The surface this nanobody covers runs from an N-terminal loop along a β-strand and onto a neighbouring helix, mixing charged side chains with hydrophobic ones and exposed backbone. It belongs to a phosphotransferase system HPr family protein from Desulfomonile tiedjei. All structures and binding effects here are computed, not measured.

Target: MILNYELLETKLTVSNELGLHARVATMMVQAMQNYSSQVTLVKDGVEVDARSVLGLLLLAATPGCEITVRAYGPDSEQAIQEISRLIQNEEPEKG

Starting nanobody: EVQLVESGGGVVQPGGSLRLSCVASRITVSDYSMAWYRQTPGNQRDWLATILLSDRTGYADSVKGRFTVSRDNAKNTVYLQMNSLRPEDTALYYCRDGYAGYWGQGTLVTVSS

The predicted pose of the binder on its target:
């Protein structure tokens, strides 16, 4: 397969008050169903698939930590923006 | 708001070289992948080169070996060194950030004798 898309990387700070916990991880996996790009998150050298709830939880991304989002595909820009929205929400998560 | 300002374009003979600059404001270029694109009239913008957070780089086949992307984090600037230029490299050149996807006004490169 010949690579026809730019690989995007962006460093984001997890500013959601509860971090990348189960609810955010589930929302992220569901949101990624709307995109065809391959998306992974990297923290401290550990890379996980954005479509894996277990993988996302294993990052242990607490508030204030930095992660890198990697995206490759035709809608990679939009996918990164959605992840940014999910992890940088400034309001408390109340269910 | 994020601004990306490209410069360094001009008229050059085939085989010549140019170095383009992209100065960013309101973002830090070391936090995002940064990329160069080009566009000819009536066509989509074509991806050319990307520099990743680790400073690893990737290139489209049409420019590999001739173009080099780099950045200077102290100046918040991304560069595109273009060597062995050909008439088909004539285009409007843009830089783009890997987060919000903003575009500048571009800088024009014309390769002609």
């Amino acid at each position: 397969m010949i690579l026809n898309y730019e690989l995007l990387e962006t460093k984001l700070t997890v500013s959601n008050e509860l971090g990348l916990h189960a609810r955010v991880a589930t929302m992220m996996v569901q949101a990624m169903q709307n995109y065809s790009s391959q998306v992974t998150l990297v923290k401290d050298g550990v890379e996980v698939d954005a479509r894996s709830v277990l993988g996302l939880l294993l990052l242990a991304a607490t508030p204030g930590c930095e992660i890198t989002v990697r995206a490759y595909g035709p809608d990679s820009e939009q996918a990164i923006q959605e992840i940014s929205r999910l992890i940088q929400n400034e309001e408390p998560e109340k269910g | 708001e994020v601004q990306l300002v490209e410069s360094g374009g001009g008229v050059v003979q085939p085989g010549g070289s140019l170095r383009l600059s992209c100065v960013a404001s309101r973002i830090t270029v070391s936090d995002y992948s940064m990329a160069w694109y080009r566009q000819t009239p009536g066509n989509q913008r074509d991806w050319l080169a990307t520099i990743l957070l680790s400073d690893r780089t990737g290139y489209a086949d049409s420019v590999k070996g001739r173009f080099t992307v780099s950045r200077d984090n102290a100046k918040n600037t991304v560069y595109l060194q273009m060597n062995s230029l050909r008439p088909e490299d004539t285009a409007l050149y843009y830089c783009r950030d890997g987060y919000a996807g903003y575009w500048g006004q571009g800088t024009l490169v014309t390769v002609s004798s």

Residues are numbered sequentially along each chain, not by an antibody scheme. Mutations are always in the nanobody, and each design is compared with the parent, the best design so far.

Problem: Thr28 in CDR1 makes no steady contact with the target. What does Thr28→Asp do?

Solution: The design ranks about the same, and the parent stays. Asp28 finds no partner either, which probably explains the indifference, although the backbone of nanobody Gly98 gains a hydrogen bond to target Thr10.

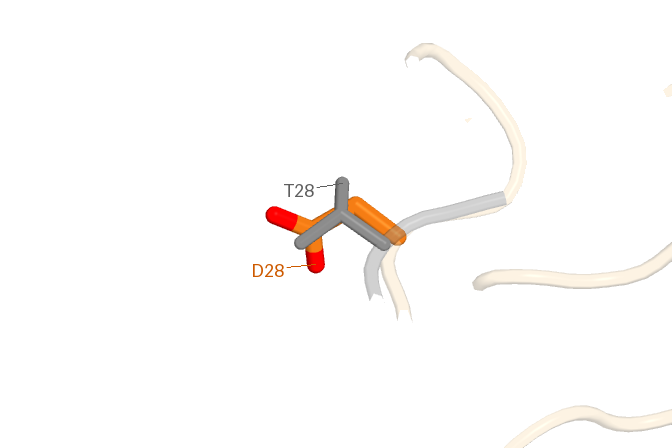
Thr28→Asp, with the old side chain gray and the new one orange; target residues, blue in these close-ups, are too distant to appear. Only one of the repeated predictions is pictured each time, with dashes for its possible hydrogen bonds; the text goes by what most predictions agree on, which may be fewer bonds.

Problem: Ser33 in CDR1 packs against target Leu8 and Glu9 and hydrogen-bonds to the Glu9 backbone, partly through its own backbone. How does Ser33→Asn fare?

Solution: It is predicted to bind worse, and no reliable pose emerges. Asparagine is polar too, but may be too large where the backbones come so close.

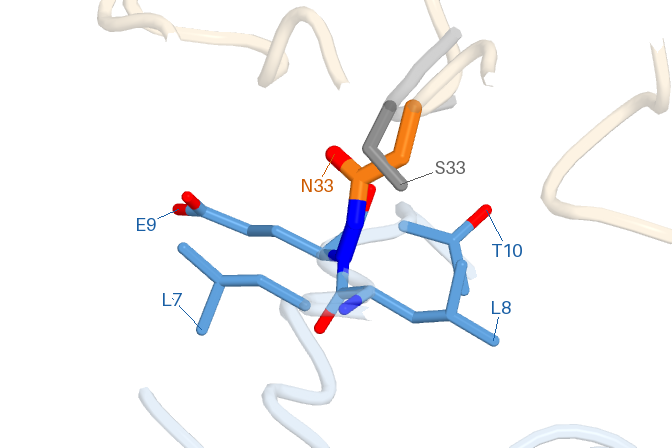
Ser33→Asn beside target Leu7, Leu8, Glu9 and Thr10.

Problem: Ser54 in CDR2 has no steady contact, while Gly98 in CDR3 grazes target Leu8, Glu9, Thr10 and Ile80. What follows from Ser54→Asn/Gly98→Glu?

Solution: The pair ranks worse, with its placement uncertain. Glutamate might crowd the interface or repel target Glu6, but neither mutation is tested alone.

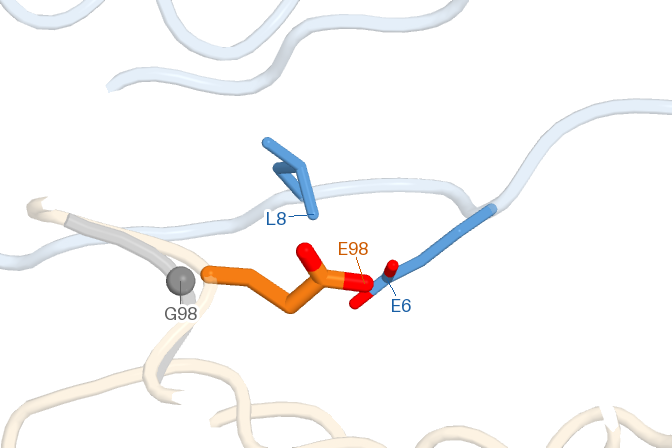
Gly98→Glu overlaid on the parent's pose, near target Glu6 and Leu8.

Problem: Tyr99 in CDR3 rests on target Thr10, Leu12 and Ser84 and hydrogen-bonds to that serine. What is the effect of Tyr99→Ile?

Solution: The mutation is computed to be unfavorable and gives no dependable pose. Isoleucine lacks the hydroxyl, and its branched shape may suit this spot poorly.

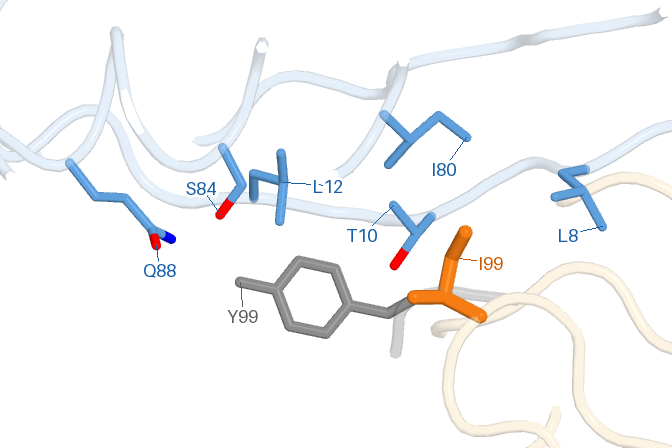
Tyr99→Ile among target Leu8, Thr10, Leu12, Ile80, Ser84 and Gln88.

Problem: Asp31 in CDR1 packs on target Lys11, forms a salt bridge with it and pairs with its backbone. What happens with Asp31→Arg?

Solution: Predicted binding is worse, and the model cannot place the nanobody with confidence. Reversing the charge likely turns attraction to the lysine into repulsion.

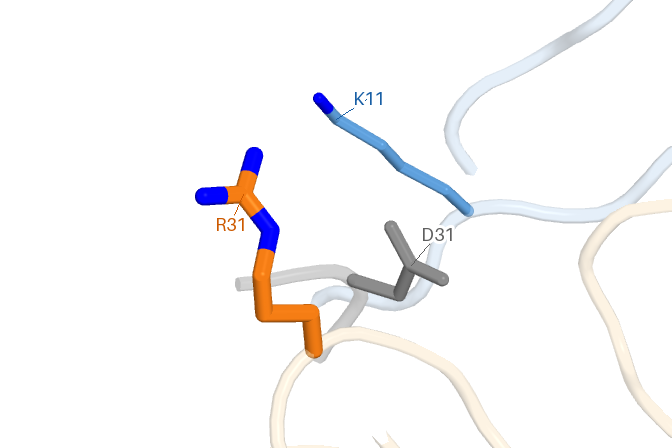
Asp31→Arg next to target Lys11.

Problem: Asp31 holds target Lys11, and Ser33 lies against target Leu8 and Glu9. How does the hydrophobic pair Asp31→Met/Ser33→Val compare?

Solution: This design ranks worse and has no trustworthy pose. Methionine cannot form the salt bridge, and valine replaces a hydroxyl with branched bulk. Either or both could be responsible.

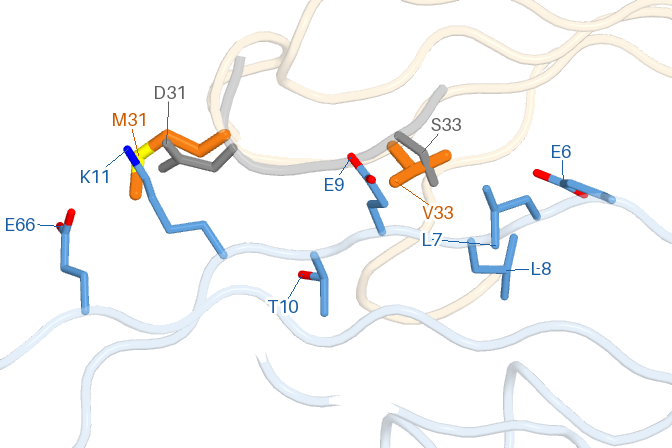
Asp31→Met/Ser33→Val overlaid on the parent's pose, with target Glu6 through Lys11 and Glu66.

Problem: Gly98 only brushes target Leu8, Glu9, Thr10 and Ile80. What comes of Gly98→Trp?

Solution: Tryptophan is predicted to destabilize the complex, leaving the pose unresolved. There may be no room for a side chain, or the loop may need a backbone shape that glycine adopts most easily.

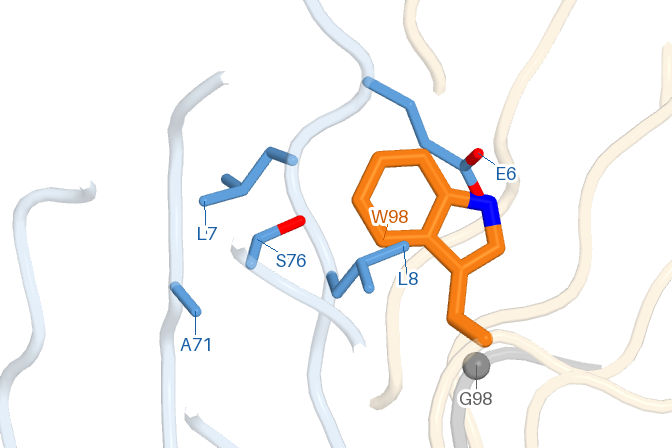
Gly98→Trp overlaid on the parent's pose, near target Glu6, Leu7, Leu8, Ala71 and Ser76.

Problem: Leu53 in CDR2 packs on target Glu9 and hydrogen-bonds to it through its own backbone. How does Leu53→Trp rank?

Solution: It ranks worse, without a convincing pose. The rigid ring may be too large to lie against Glu9 while leaving that hydrogen bond in place.

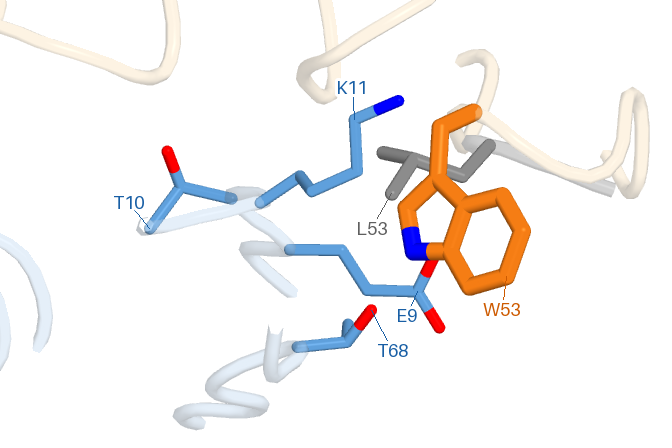
Leu53→Trp overlaid on the parent's pose, with target Glu9, Thr10, Lys11 and Thr68.

Problem: Arg96 in CDR3 forms a salt bridge with Glu77 on the target helix. What does Arg96→Lys do?

Solution: The design is predicted to bind better and becomes the parent. Lys96 keeps the bridge to Glu77 and also pairs with target Glu6, while nanobody Tyr99 gains packing on target Gln81. The compact charged tip of lysine seems to fit between the glutamates better than the broad guanidinium of arginine.

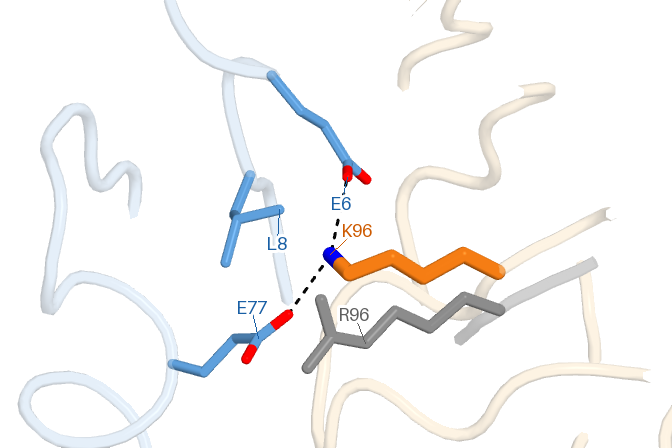
Arg96→Lys with target Glu6, Leu8 and Glu77.

Problem: Tyr32 in CDR1 packs against target Thr10. What is the result of Tyr32→Val?

Solution: Valine is computed to be favorable and is carried forward. It only skims target Glu9 and Thr10, so the contacts do not explain the gain. Perhaps a smaller residue lets the neighbouring backbone settle against the strand.

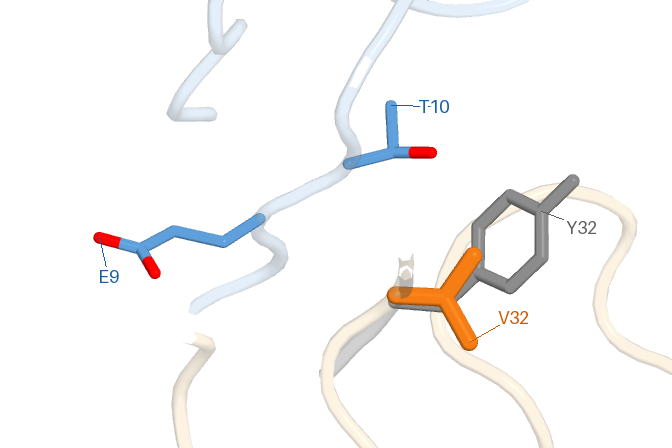
Tyr32→Val beside target Glu9 and Thr10.

Problem: Ala100 in CDR3 lightly touches target Glu77 and Gln81. How does Ala100→Asn fare?

Solution: The ranking is essentially unchanged, so the parent keeps alanine. Asn100 merely brushes Gln81, and its amide appears to find no steady partner.

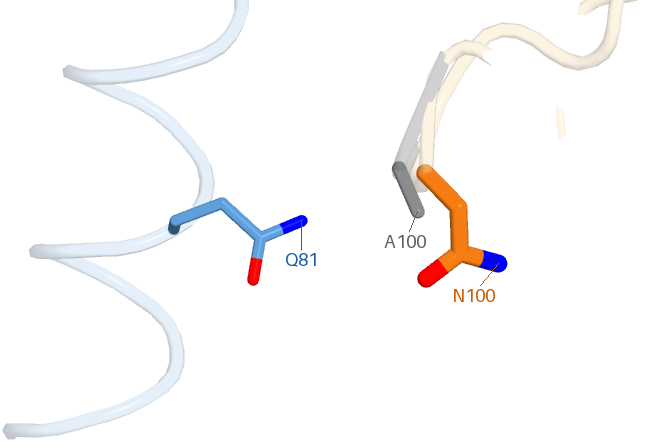
Ala100→Asn near target Gln81.

Problem: Ser33 still packs on target Leu8 and Glu9 and bonds to the Glu9 backbone. What does Ser33→Ile do in this parent?

Solution: It is predicted to bind far worse, and no reliable pose is found. Isoleucine cannot replace the hydroxyl, and its bulk plausibly forces the paired backbones apart.

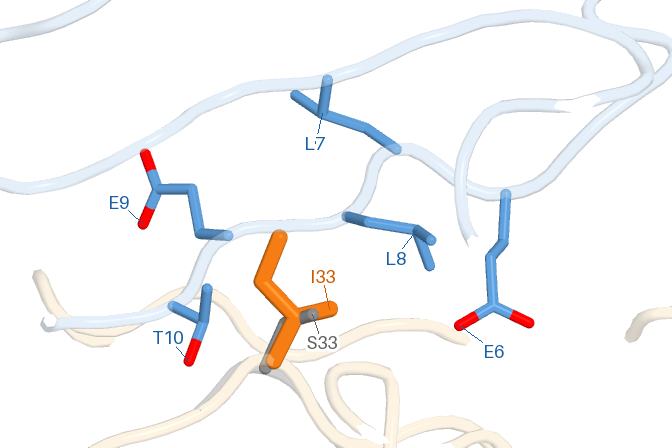
Ser33→Ile overlaid on the parent's pose, with target Glu6 through Thr10.

Problem: Thr50 in CDR2 grazes target Glu6 and Leu7. Tyr99 now packs on target Thr10, Leu12, Ile80, Gln81 and Ser84, hydrogen-bonding to Ser84 and, through its backbone, to Gln81. What follows from Thr50→His/Tyr99→Pro?

Solution: Together they are predicted to stabilize the complex, and both enter the parent. His50 packs on Glu6 and Leu7 and hydrogen-bonds to the Leu7 backbone. Pro99 gives up Leu12 and Ser84 but keeps Thr10, Ile80 and the bond to Gln81. Elsewhere, nanobody Trp47 gains packing on target Leu3 and Tyr5, and the Ala100 backbone bonds to Gln81. Histidine's reach and proline's stiffening of the loop may both help, but their shares cannot be separated.

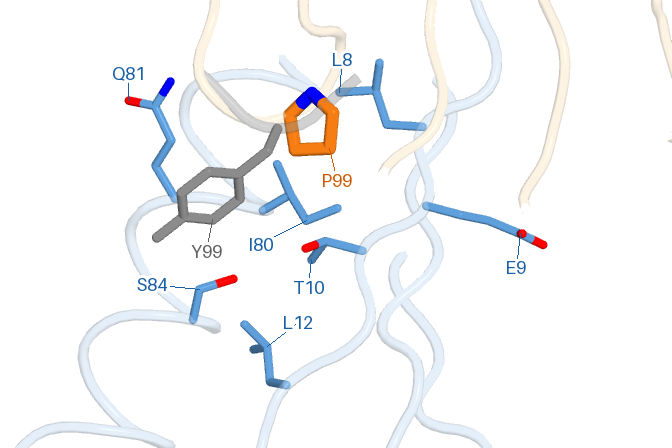
Tyr99→Pro among target Leu8, Glu9, Thr10, Leu12, Ile80, Gln81 and Ser84.

Problem: Ser33 keeps its packing on target Leu8 and Glu9 and its bonds to the Glu9 backbone. How does the flexible, unbranched side chain of Ser33→Met compare?

Solution: The design ranks far worse, with no settled pose. Since asparagine and isoleucine also lose ground, the likely requirement is serine's small size, perhaps together with its hydroxyl.

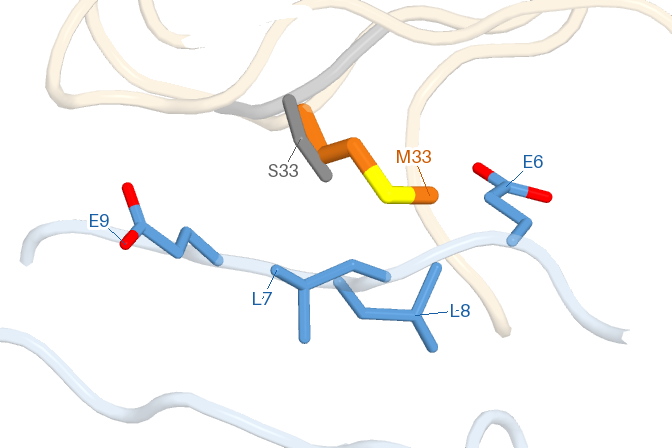
Ser33→Met overlaid on the parent's pose, with target Glu6 through Glu9.

Problem: Gly98 now skims target Glu6, Leu8 and Glu77, and the Ala100 backbone bonds to target Gln81. What happens with Gly98→Asp/Ala100→His?

Solution: The pair is computed to be strongly unfavorable. Asp98 packs on Leu8 but brings its negative charge close to Glu6, while His100 loses the bond to Gln81 and makes only glancing contacts. Nanobody Trp47 gains a hydrogen bond to Glu6 and Pro99 packs on target Glu9, but Ala35 and Tyr37 lose their hold on Glu6, and Ser33 its packing on Leu8. Crowding and repulsion around Glu6 are plausible causes, though histidine may contribute.

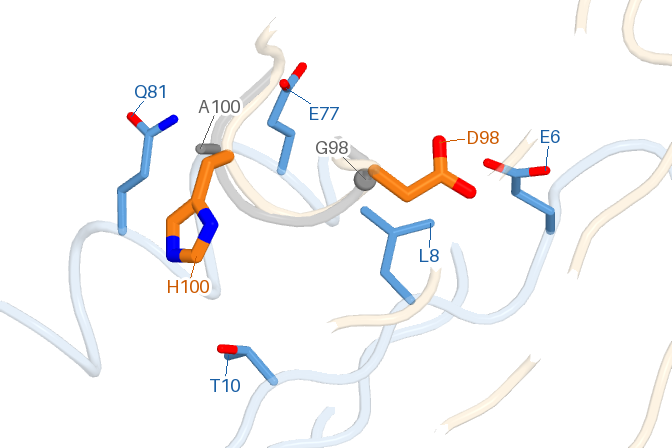
Gly98→Asp/Ala100→His with target Glu6, Leu8, Thr10, Glu77 and Gln81.

Problem: Tyr59 in CDR2 just reaches target Leu3, and Gly98 lies near target Glu6, Leu8 and Glu77. What does Tyr59→Arg/Gly98→Arg do?

Solution: Predicted binding is much worse, and the pose is uncertain. A positive charge should suit the glutamates, so the trouble may be replacing glycine at all, as with tryptophan. Arg59 could share the blame.

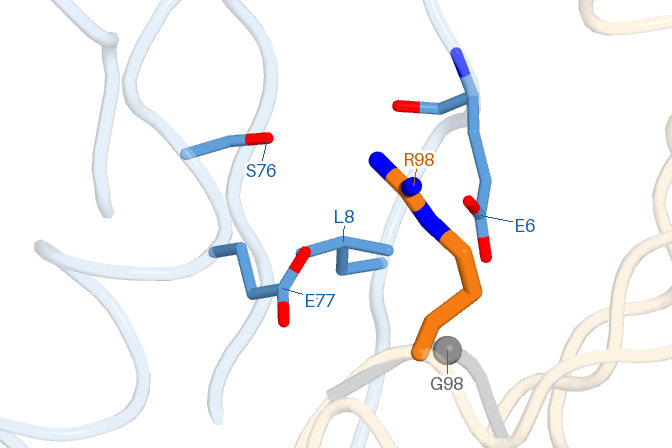
Gly98→Arg overlaid on the parent's pose, near target Glu6, Leu8, Ser76 and Glu77.

Problem: With His50 and Pro99 in place, Ala100 bonds to target Gln81 through its backbone. How does Ala100→Asn fare in this setting?

Solution: This time it ranks better and is kept. Asn100 makes the same backbone bond, so the contacts offer no explanation. The neighbouring proline may have changed what suits this position, which makes a neutral mutation worth retesting when its surroundings change.

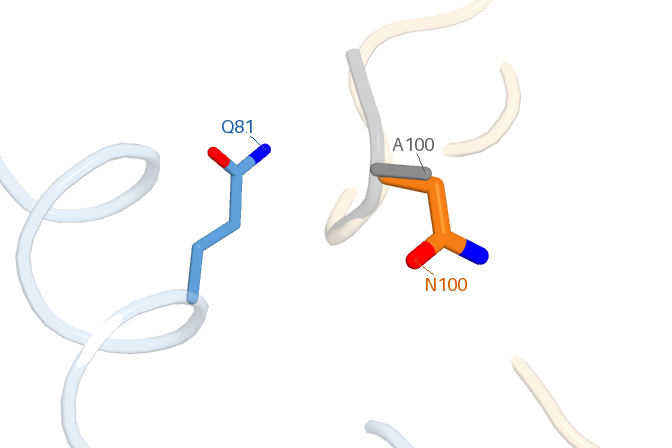
Ala100→Asn beside target Gln81.

The best design overall carries Tyr32→Val/Thr50→His/Arg96→Lys/Tyr99→Pro/Ala100→Asn. It ranks far better than the start, and its interface is predicted with confidence.

Final nanobody: EVQLVESGGGVVQPGGSLRLSCVASRITVSDVSMAWYRQTPGNQRDWLAHILLSDRTGYADSVKGRFTVSRDNAKNTVYLQMNSLRPEDTALYYCKDGPNGYWGQGTLVTVSS

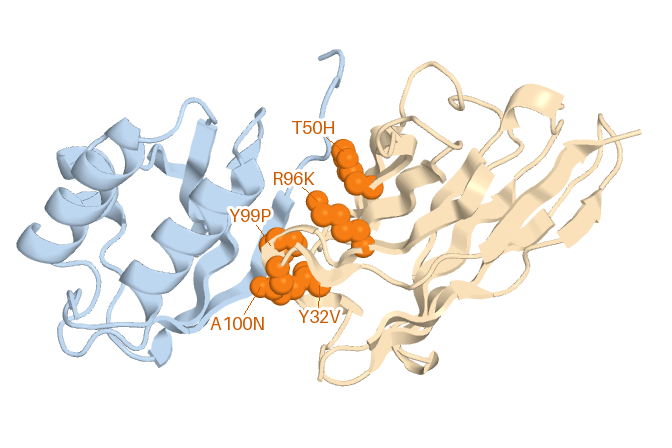
The final complex, with the target pale blue, the nanobody pale orange and the side chains that differ from the start as orange spheres.

Along the target strand, the predictions favor close backbone pairing by nanobody residues 31 and 33, with aspartate at 31 facing Lys11 and a small serine at 33 against Leu8 and Glu9. Valine is preferred to tyrosine between them, and leucine to tryptophan at 53, over Glu9.

Target Glu6 and Glu77 are best served by lysine at nanobody position 96. The nanobody's Ala35, Tyr37, Trp47 and His50 also surround Glu6, with histidine bonding to the target's Leu7 backbone and tryptophan covering Leu3 and Tyr5. Toward the helix, the predictions favor glycine at 98 followed by proline and asparagine, whose backbones bond to target Gln81, although proline is tested only alongside His50.

The changes to avoid, by these predictions, are larger residues at 33, bulk at 53, isoleucine at 99, loss of the negative charge at 31 and replacement of Gly98, since every design that adds a side chain there ranks worse, whatever its charge.